A glutamate in an exposed loop marked this site on a BRCT domain-containing protein from an unclassified Caudoviricetes virus. Beside it sat a leucine and a tyrosine, with helices nearby. The binder was a nanobody. All structures and binding changes described here were computed, and none was measured.

Target sequence: MTDVLSTPHIFKGKYIAITGVFELYTRYELQRAIKQLGGRVATVIDKRISFLLAGDDPGRRLVEAQRFGIRIVREDELIHLLGLKGHVSEIKTPDRQDP

Starting nanobody: QVQLQESGGGLVQAGGSLRLSCAASGSTSSINAMGWYRQAPGKEREFVAGITRKGITLYADSVKGRFTISRDNAKNTVYLQMNSLKPEDTAVYYCAVSLVRGTRLPRILNGDMDYWGQGTQVTVSS

Predicted structure:
């Protein structure tokens, strides 16, 4: 997510598709993150798509995206691009779990 | 049930290195994410590093570039190589694992893990 310096995120104004299964995200979380960053979630792979977020078992949507020359973003790169700043927070835990 | 055994802690001079290990035993086939957390005196426990079954790594900003997490899935063991240690790295380090398939990033970062080790002390002298 872009800071106060107004540098737009690379997803801003882009159509982004999602395929496959992610270890760290649900599809709903990814859709929300895309929208919060100014992007649009696409349900069809075509030449309007700028990025395909591809998890495990991406299926033929990966092949279709490659045929259109769409940039493929795997989960390790995706974590970097989403940059969940402040997520590791001291949001108080009412009670601590002891080992 | 999963049992976790940490090892490798100790006393080291600033600039030195340590390698922590954490072996999981018991019902290990359902382990998804493994990670390291630390708690210094007077501070809340904080995330240090995590690694998923597929090898995706996560690091707190304070250790990025100095610490390396790795895992051996066949041995159900996670490692933390700690280089360029600083006095502020002094803490009890805890190993933890999550059993939930599709473990989500917020849970790892907030320490919402299913099983925890007993901790190992790391002390970095100036």
């Amino acid at each position: 997510m872009t800071d106060v310096l107004s540098t737009p995120h690379i997803f801003k104004g882009k159509y982004i598709a999602i395929t496959g299964v992610f270890e760290l995200y649900t599809r709903y979380e990814l859709q929300r993150a895309i929208k919060q960053l100014g992007g649009r979630v696409a349900t069809v792979i075509d030449k309007r798509i700028s990025f395909l977020l591809a998890g495990d078992d991406p299926g033929r949507r990966l092949v279709e995206a490659q045929r259109f020359g769409i940039r493929i973003v795997r989960e390790d790169e995706l974590i970097h691009l989403l940059g969940l700043k402040g997520h590791v927070s001291e949001i108080k835990t009412p009670d601590r779990q002891d080992p | 049930q999963v049992q976790l055994q940490e090892s490798g802690g100790g006393l080291v001079q600033a600039g030195g290195s340590l390698r922590l290990s954490c072996a999981a035993s018991g019902s290990t086939s359902s382990i998804n994410a493994m990670g390291w957390y630390r708690q210094a005196p007077g501070k809340e426990r904080e995330f240090v590093a995590g690694i998923t079954r597929k090898g995706i790594t996560l690091y707190a900003d304070s250790v990025k570039g100095r610490f390396t997490i790795s895992r051996d899935n066949a041995k159900n063991t996670v490692y933390l190589q700690m280089n360029s240690l600083k006095p502020e790295d002094t803490a009890v380090y805890y190993c933890a694992v999550s059993l939930v398939r599709g473990t989500r990033l917020p849970r790892i970062l907030n320490g919402d893990m299913d099983y925890w080790g007993q901790g190992t002390q790391v002390t970095v002298s100036s």

Numbering runs sequentially along each chain, without an antibody scheme. Replaced residues always belong to the binder, and the partners they touch belong to the target. Each mutant was compared with the parent, the best design up to that point.

The first mutant was Thr52→Ile/Leu58→Pro/Leu105→Phe/Asp112→Glu. In CDR2, Thr52 had hydrogen-bonded to target Glu23, and Leu58 lay against Leu24 and Ile79. In CDR3, Leu105 paired backbones with Leu24 and touched Tyr25 and Leu84, while Asp112 had no steady partner. The set appeared detrimental to predicted binding, and no reliable pose emerged. Losing the threonine hydroxyl may have contributed.

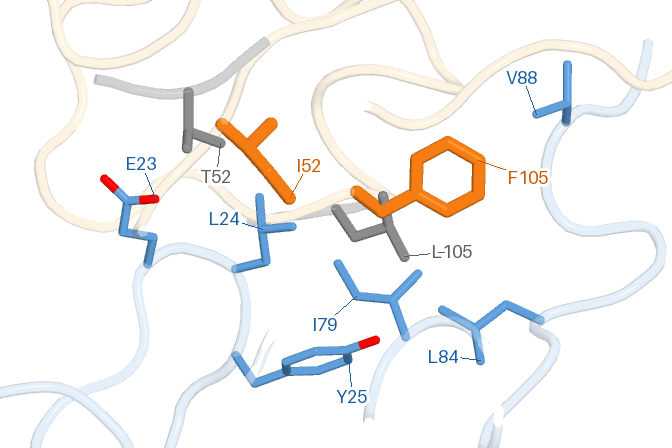
Leu105→Phe and Thr52→Ile near target Glu23, Leu24 and Tyr25, with old side chains gray, new ones orange and target residues blue. Each close-up shows one of several predicted models, with close polar atoms joined by dashes; the text goes by what most predictions agree on, which may be fewer bonds.

Leu99→Ser/Leu105→Ile changed a CDR3 residue without steady contacts and the leucine beside target Leu24 and Tyr25. Predicted binding deteriorated versus the parent. The mutant could not be placed with confidence, leaving either replacement a possible cause.

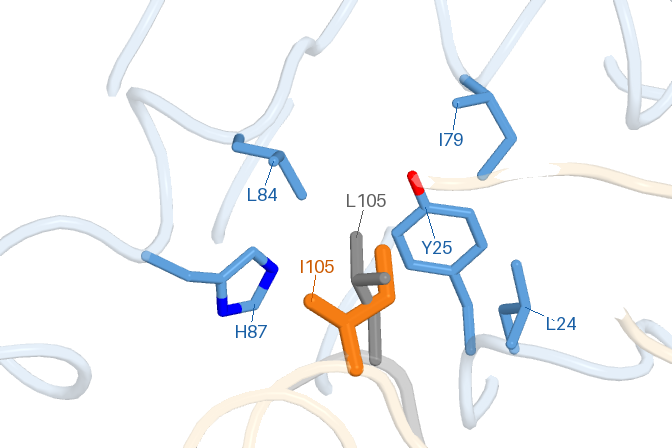
Leu105→Ile near target Leu24, Tyr25 and Leu84.

In Lys54→Arg/Pro106→Ala/Leu109→Arg/Asp112→Leu, Lys54 had bonded to target Glu23 through its backbone, Pro106 grazed His87, Leu109 rested on Val88, and Asp112 was free. The modelled hold on the target loosened, with no dependable pose. Arginine at 109 may have been a poor neighbor for the nonpolar valine.

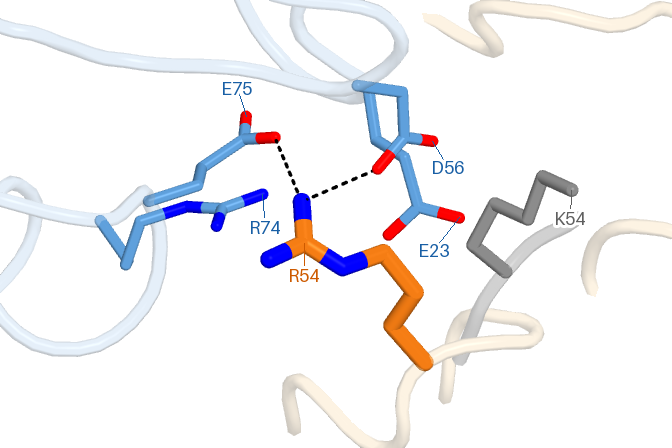
Lys54→Arg near target Glu23, Asp56 and Glu75.

Thr57→Pro/Gly102→Arg/Leu105→Ile/Pro106→Arg altered two residues with no steady partner, the leucine paired with target Leu24, and the proline skimming His87. Computed binding improved greatly, and this mutant became the parent. The pose shifted: Arg102 reached Val21, Pro57 brushed Ile79, and both Ile105 and Arg106 met His87, with the backbone pairing to Leu24 intact. Binder Ile56 gained Asp76, while binder Arg104 traded its salt bridge with Glu29 for hydrogen bonds to the backbone of Phe22 and Glu23. CDR3 seemed to fit the target loop more closely. Ile105 had also been in an unfavorable mutant, so it could not simply take the credit.

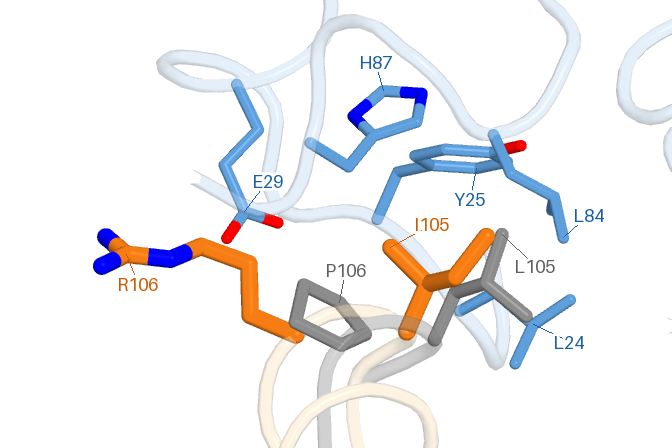
Leu105→Ile and Pro106→Arg near target Leu24, Tyr25 and His87.

Thr52→Pro/Lys54→Ile/Ile56→Gly/Gly111→Arg came next. Thr52 and Lys54 had engaged target Glu23, and the lysine also formed a salt bridge with target Asp56. Binder Ile56 covered Glu75, Asp76 and Ile79, and Gly111 had no lasting contact. This form was predicted to perform far worse than the parent, and its placement was uncertain. CDR2 had probably surrendered too much polar bonding and packing at once.

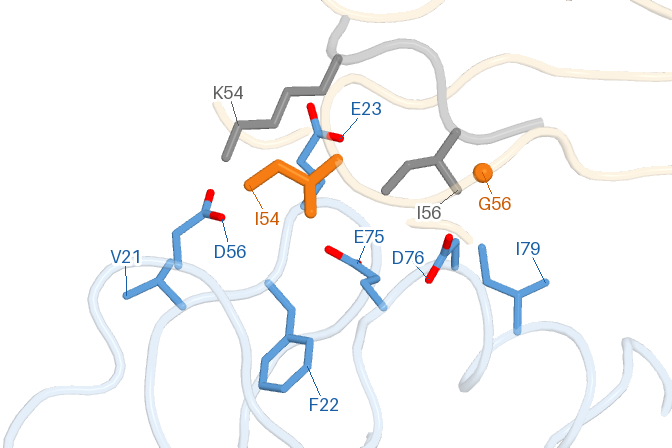
Lys54→Ile and Ile56→Gly near target Glu23, Asp56, Glu75 and Asp76.

Thr52→Ile/Ile105→Thr/Arg106→Thr/Gly111→Lys replaced a hydrogen-bond partner of target Glu23, both residues meeting His87, and the free glycine. The combination appeared strongly detrimental to modelled binding. In a shifted pose, Ile52 touched Glu23 without bonding, Thr105 lost the backbone pairing with Leu24, and Lys111 skimmed Glu90 and Arg96. Thr106 found hydrogen bonds to Glu23, but these apparently could not make up for the dislodged CDR3.

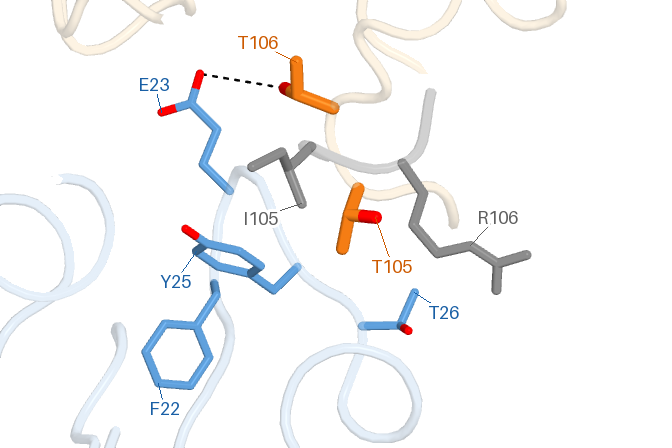
Ile105→Thr and Arg106→Thr near target Phe22, Glu23, Tyr25 and Thr26.

Thr52→Val/Thr103→Ser/Asp112→Leu/Met113→Lys again changed the threonine bonded to target Glu23. Thr103 had grazed Glu23 and Leu24, Asp112 grazed Arg96, and Met113 had no steady partner. Predicted binding fell far below the parent's, without a trustworthy pose. Valine has threonine's shape but no hydroxyl, which pointed to the hydrogen bond, although the other replacements clouded the comparison.

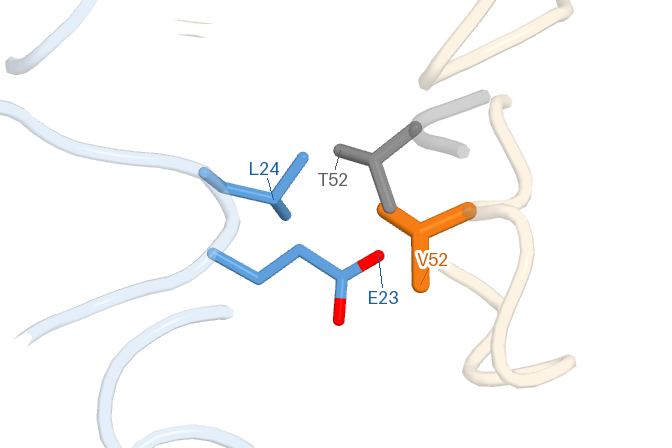
Thr52→Val beside target Glu23 and Leu24.

Met113→Asp/Tyr115→Ser involved two late CDR3 residues, neither in steady contact with the target. The computed hold loosened sharply. The new side chains found no partners either, yet the pose moved, taking binder Arg102 off Val21 and Arg104 off the backbone of Phe22 and Glu23. The old residues may have supported the shape of CDR3.

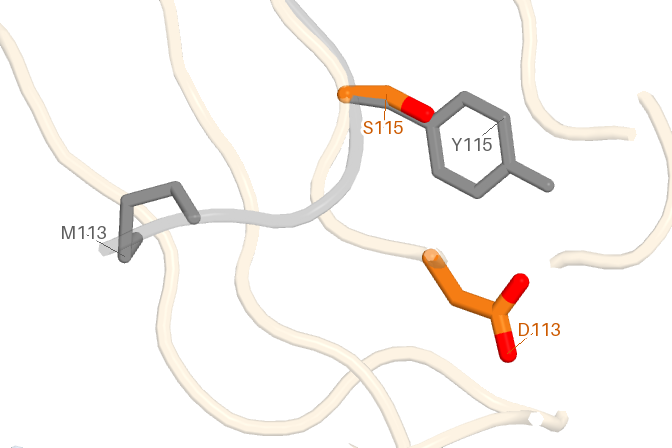
Met113→Asp and Tyr115→Ser, with no target residue close enough to draw.

In Arg53→Asn/Leu58→Ile/Arg104→His, Arg53 had brushed target Glu23, Leu58 touched Leu24 and Ile79, and Arg104 hydrogen-bonded to the backbone of Phe22, Glu23 and Tyr25. Predicted binding deteriorated. Asn53 still brushed Glu23, Ile58 kept only Leu24, and His104 lay against Tyr25, Thr26 and Glu29 without those bonds. Histidine probably lacked the reach and the multiple donors that let arginine engage backbone carbonyls.

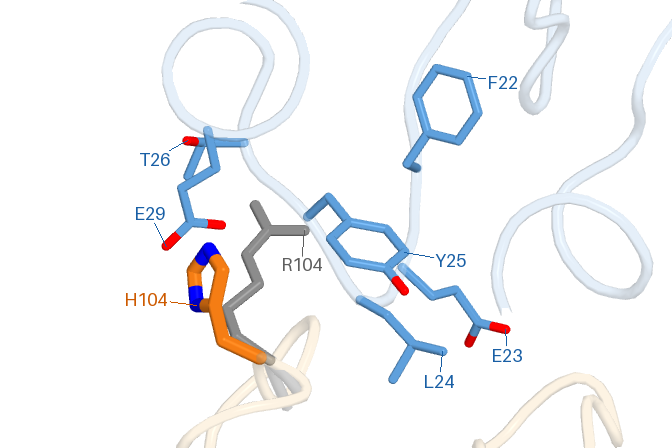
Arg104→His near target Phe22, Glu23, Tyr25 and Glu29.

Lys54→Ser/Tyr59→His exchanged the lysine that contacted target Glu23 and Asp56, and a CDR2 tyrosine at the edge of Leu84. This form performed better than the parent in the prediction and took its place. Ser54 kept the backbone bond to Glu23 and added one from its hydroxyl, while His59 remained marginal. A short donor next to the carboxylate may have been worth more than the lost salt bridge.

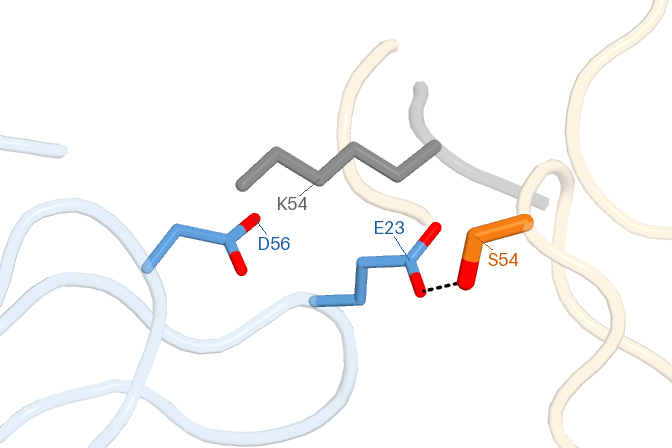
Lys54→Ser near target Glu23 and Asp56.

Arg53→Tyr/Ile56→Leu/Ile105→Arg/Ile108→Ser changed light contacts with target Glu23 and Leu24 at 53 and 108, the packing against Glu75 and Asp76 at 56, and the isoleucine among Leu24, Tyr25 and His87. The set appeared highly detrimental to predicted binding and gave no credible pose. A long, charged side chain at 105 plausibly clashed with that largely nonpolar patch.

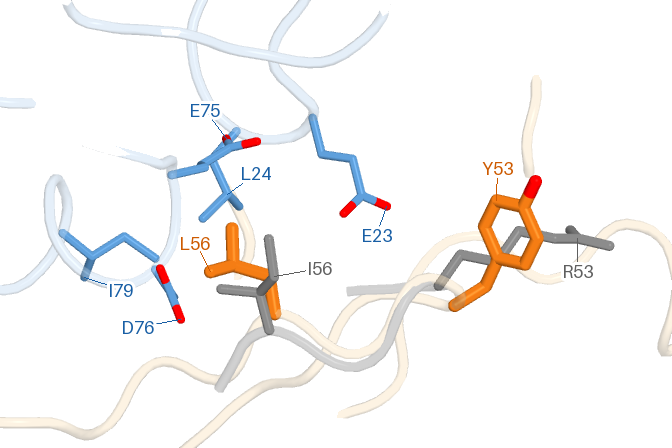
Ile56→Leu and Arg53→Tyr near target Glu23, Glu75 and Asp76.

Asn32→Asp/Arg101→Pro/Ile108→Leu altered a CDR1 and a CDR3 residue with no steady partners, plus an isoleucine skimming target Leu24. Modelled binding improved over the parent, and the mutant was carried forward. The replaced positions stayed just as peripheral. Elsewhere, binder Leu109 gained His87 and framework Trp116 gained Pro99, while Leu58 eased off Leu24. Proline may have stiffened CDR3, but the direct contacts did not explain the gain.

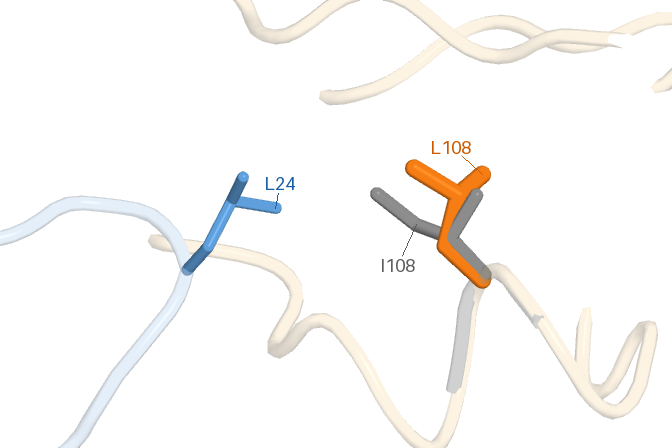
Ile108→Leu beside target Leu24.

In Thr52→Tyr/Arg53→Trp/Ile105→Gly/Leu109→His, the first two residues had hydrogen-bonded to target Glu23, Arg53 through its backbone. Ile105 sat against Leu24, Tyr25 and His87, and Leu109 against Leu84, His87 and Val88. The predicted hold loosened greatly, and the pose was unresolved. Aromatic rings may have crowded Glu23 while CDR3 lost its aliphatic packing.

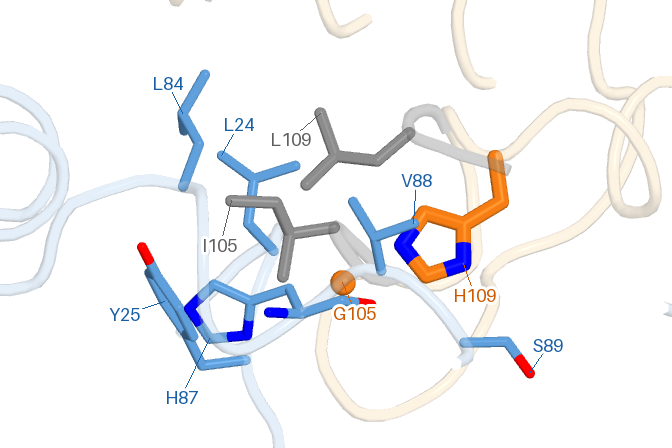
Ile105→Gly and Leu109→His near target Leu24, Tyr25, His87 and Val88.

Ile56→Leu/Arg104→His changed the residue lying on target Glu75 and Asp76 and the arginine bonded to the loop backbone. Computed binding deteriorated steeply. Leu56 kept both partners and added Ile79, but His104 turned to hydrogen-bond with Glu29, and binder Leu109 lost His87. As in the earlier histidine mutant, the missing backbone bonds were the likelier cause.

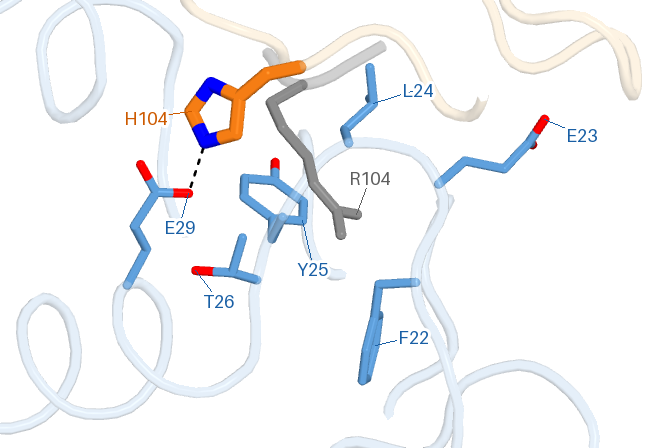
Arg104→His near target Phe22, Glu23, Tyr25 and Glu29.

Ser54→Lys/Arg102→Gly/Ile105→Leu restored three starting residues. Ser54 had bonded to target Glu23, Arg102 touched Val21 and Glu23, and Ile105 touched Leu24, Tyr25 and His87. This form was predicted to perform much worse than the parent. Lys54 regained its salt bridge with target Asp56, but Gly102 had no steady contact and Leu105 missed His87. The shifted pose also pulled binder Leu109 off His87 and Val88 and brought binder Asp32 near the like-charged Glu23. The three parent residues seemed collectively to favor the better seating.

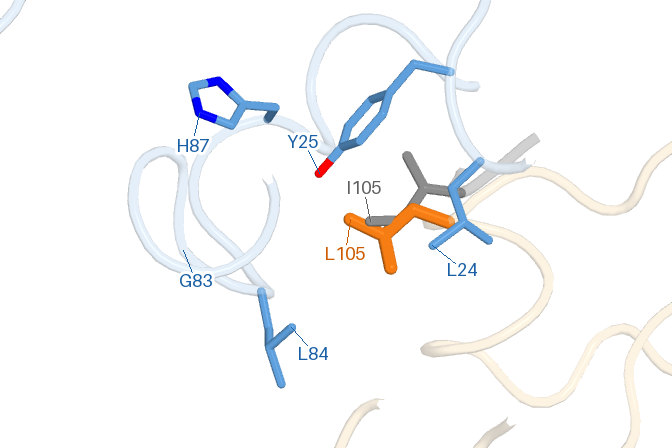
Ile105→Leu near target Leu24, Tyr25 and His87.

Thr52→Lys/Asn110→Gly replaced residues hydrogen-bonded to target Glu23 and to the backbone of Ser89, respectively. The pair appeared very detrimental to expected binding, and no pose was convincing. Despite its complementary charge, lysine may have been too long for the threonine's place, and glycine offered no side chain to bond with Ser89.

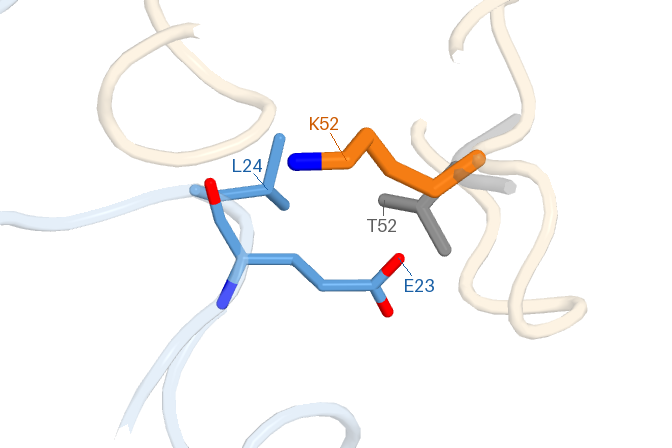
Thr52→Lys beside target Glu23 and Leu24.

In Ser54→Gly/Leu58→Glu/Thr103→Phe/Leu109→Asn, Ser54 had bonded to target Glu23, Leu58 skirted Leu24, Ile79 and Leu84, Thr103 skirted Glu23 and Leu24, and Leu109 covered Leu84, His87 and Val88. Predicted binding dropped far below the parent's, with no secure placement. Removing a hydroxyl from Glu23 and putting polar groups against nonpolar surface could both have been costly.

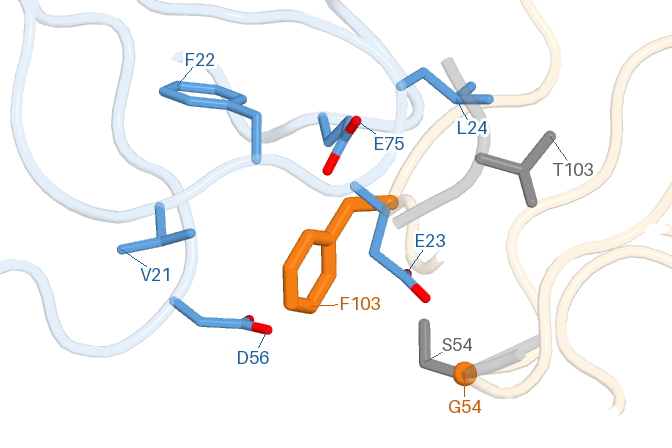
Thr103→Phe and Ser54→Gly near target Val21, Glu23 and Leu24.

Pro57→Val/Ile105→Trp changed the proline brushing target Ile79 and the isoleucine paired with Leu24. The modelled hold loosened markedly, and the pose could not be established. Tryptophan was perhaps too bulky for the space among Leu24, Tyr25 and His87, though losing proline may also have reshaped CDR2.

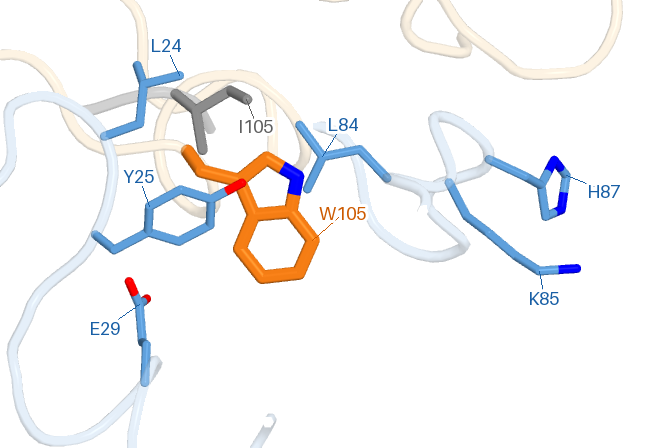
Ile105→Trp near target Leu24, Tyr25 and His87.

The best design overall combined Thr57→Pro/Gly102→Arg/Leu105→Ile/Pro106→Arg, Lys54→Ser/Tyr59→His and Asn32→Asp/Arg101→Pro/Ile108→Leu. It was predicted to bind far better than the starting nanobody, with a confidently modelled interface.

Final nanobody: QVQLQESGGGLVQAGGSLRLSCAASGSTSSIDAMGWYRQAPGKEREFVAGITRSGIPLHADSVKGRFTISRDNAKNTVYLQMNSLKPEDTAVYYCAVSLVPRTRIRRLLNGDMDYWGQGTQVTVSS

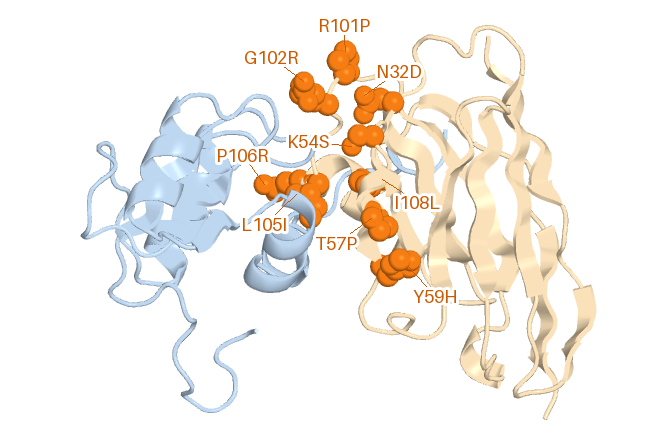
The whole final complex, with the target pale blue, the binder pale orange and side chains differing from the start as orange spheres.

The predictions favored a binder that gripped the target loop from Val21 to Thr26. Target Glu23 was best served by small hydroxyl side chains at binder positions 52 and 54, helped by backbone bonds from 53 and 54. Arginine was preferred at 104 for bonding to the loop backbone, and at 102 for lying against Val21. Medium aliphatic side chains suited the nonpolar patch, with binder Ile105 pairing backbones with Leu24 and Leu109 covering Leu84, His87 and Val88. Binder Ile56, Asn110 and the framework residues Arg45 and Trp116 supplied the outer contacts.

The predictions argued against replacing Thr52, putting histidine at 104, placing aromatic, polar or glycine residues at 105, introducing polar residues at 109, and swapping the Met113 and Tyr115 pair for small polar ones. Because every mutant carried several replacements, each of these preferences remained an inference.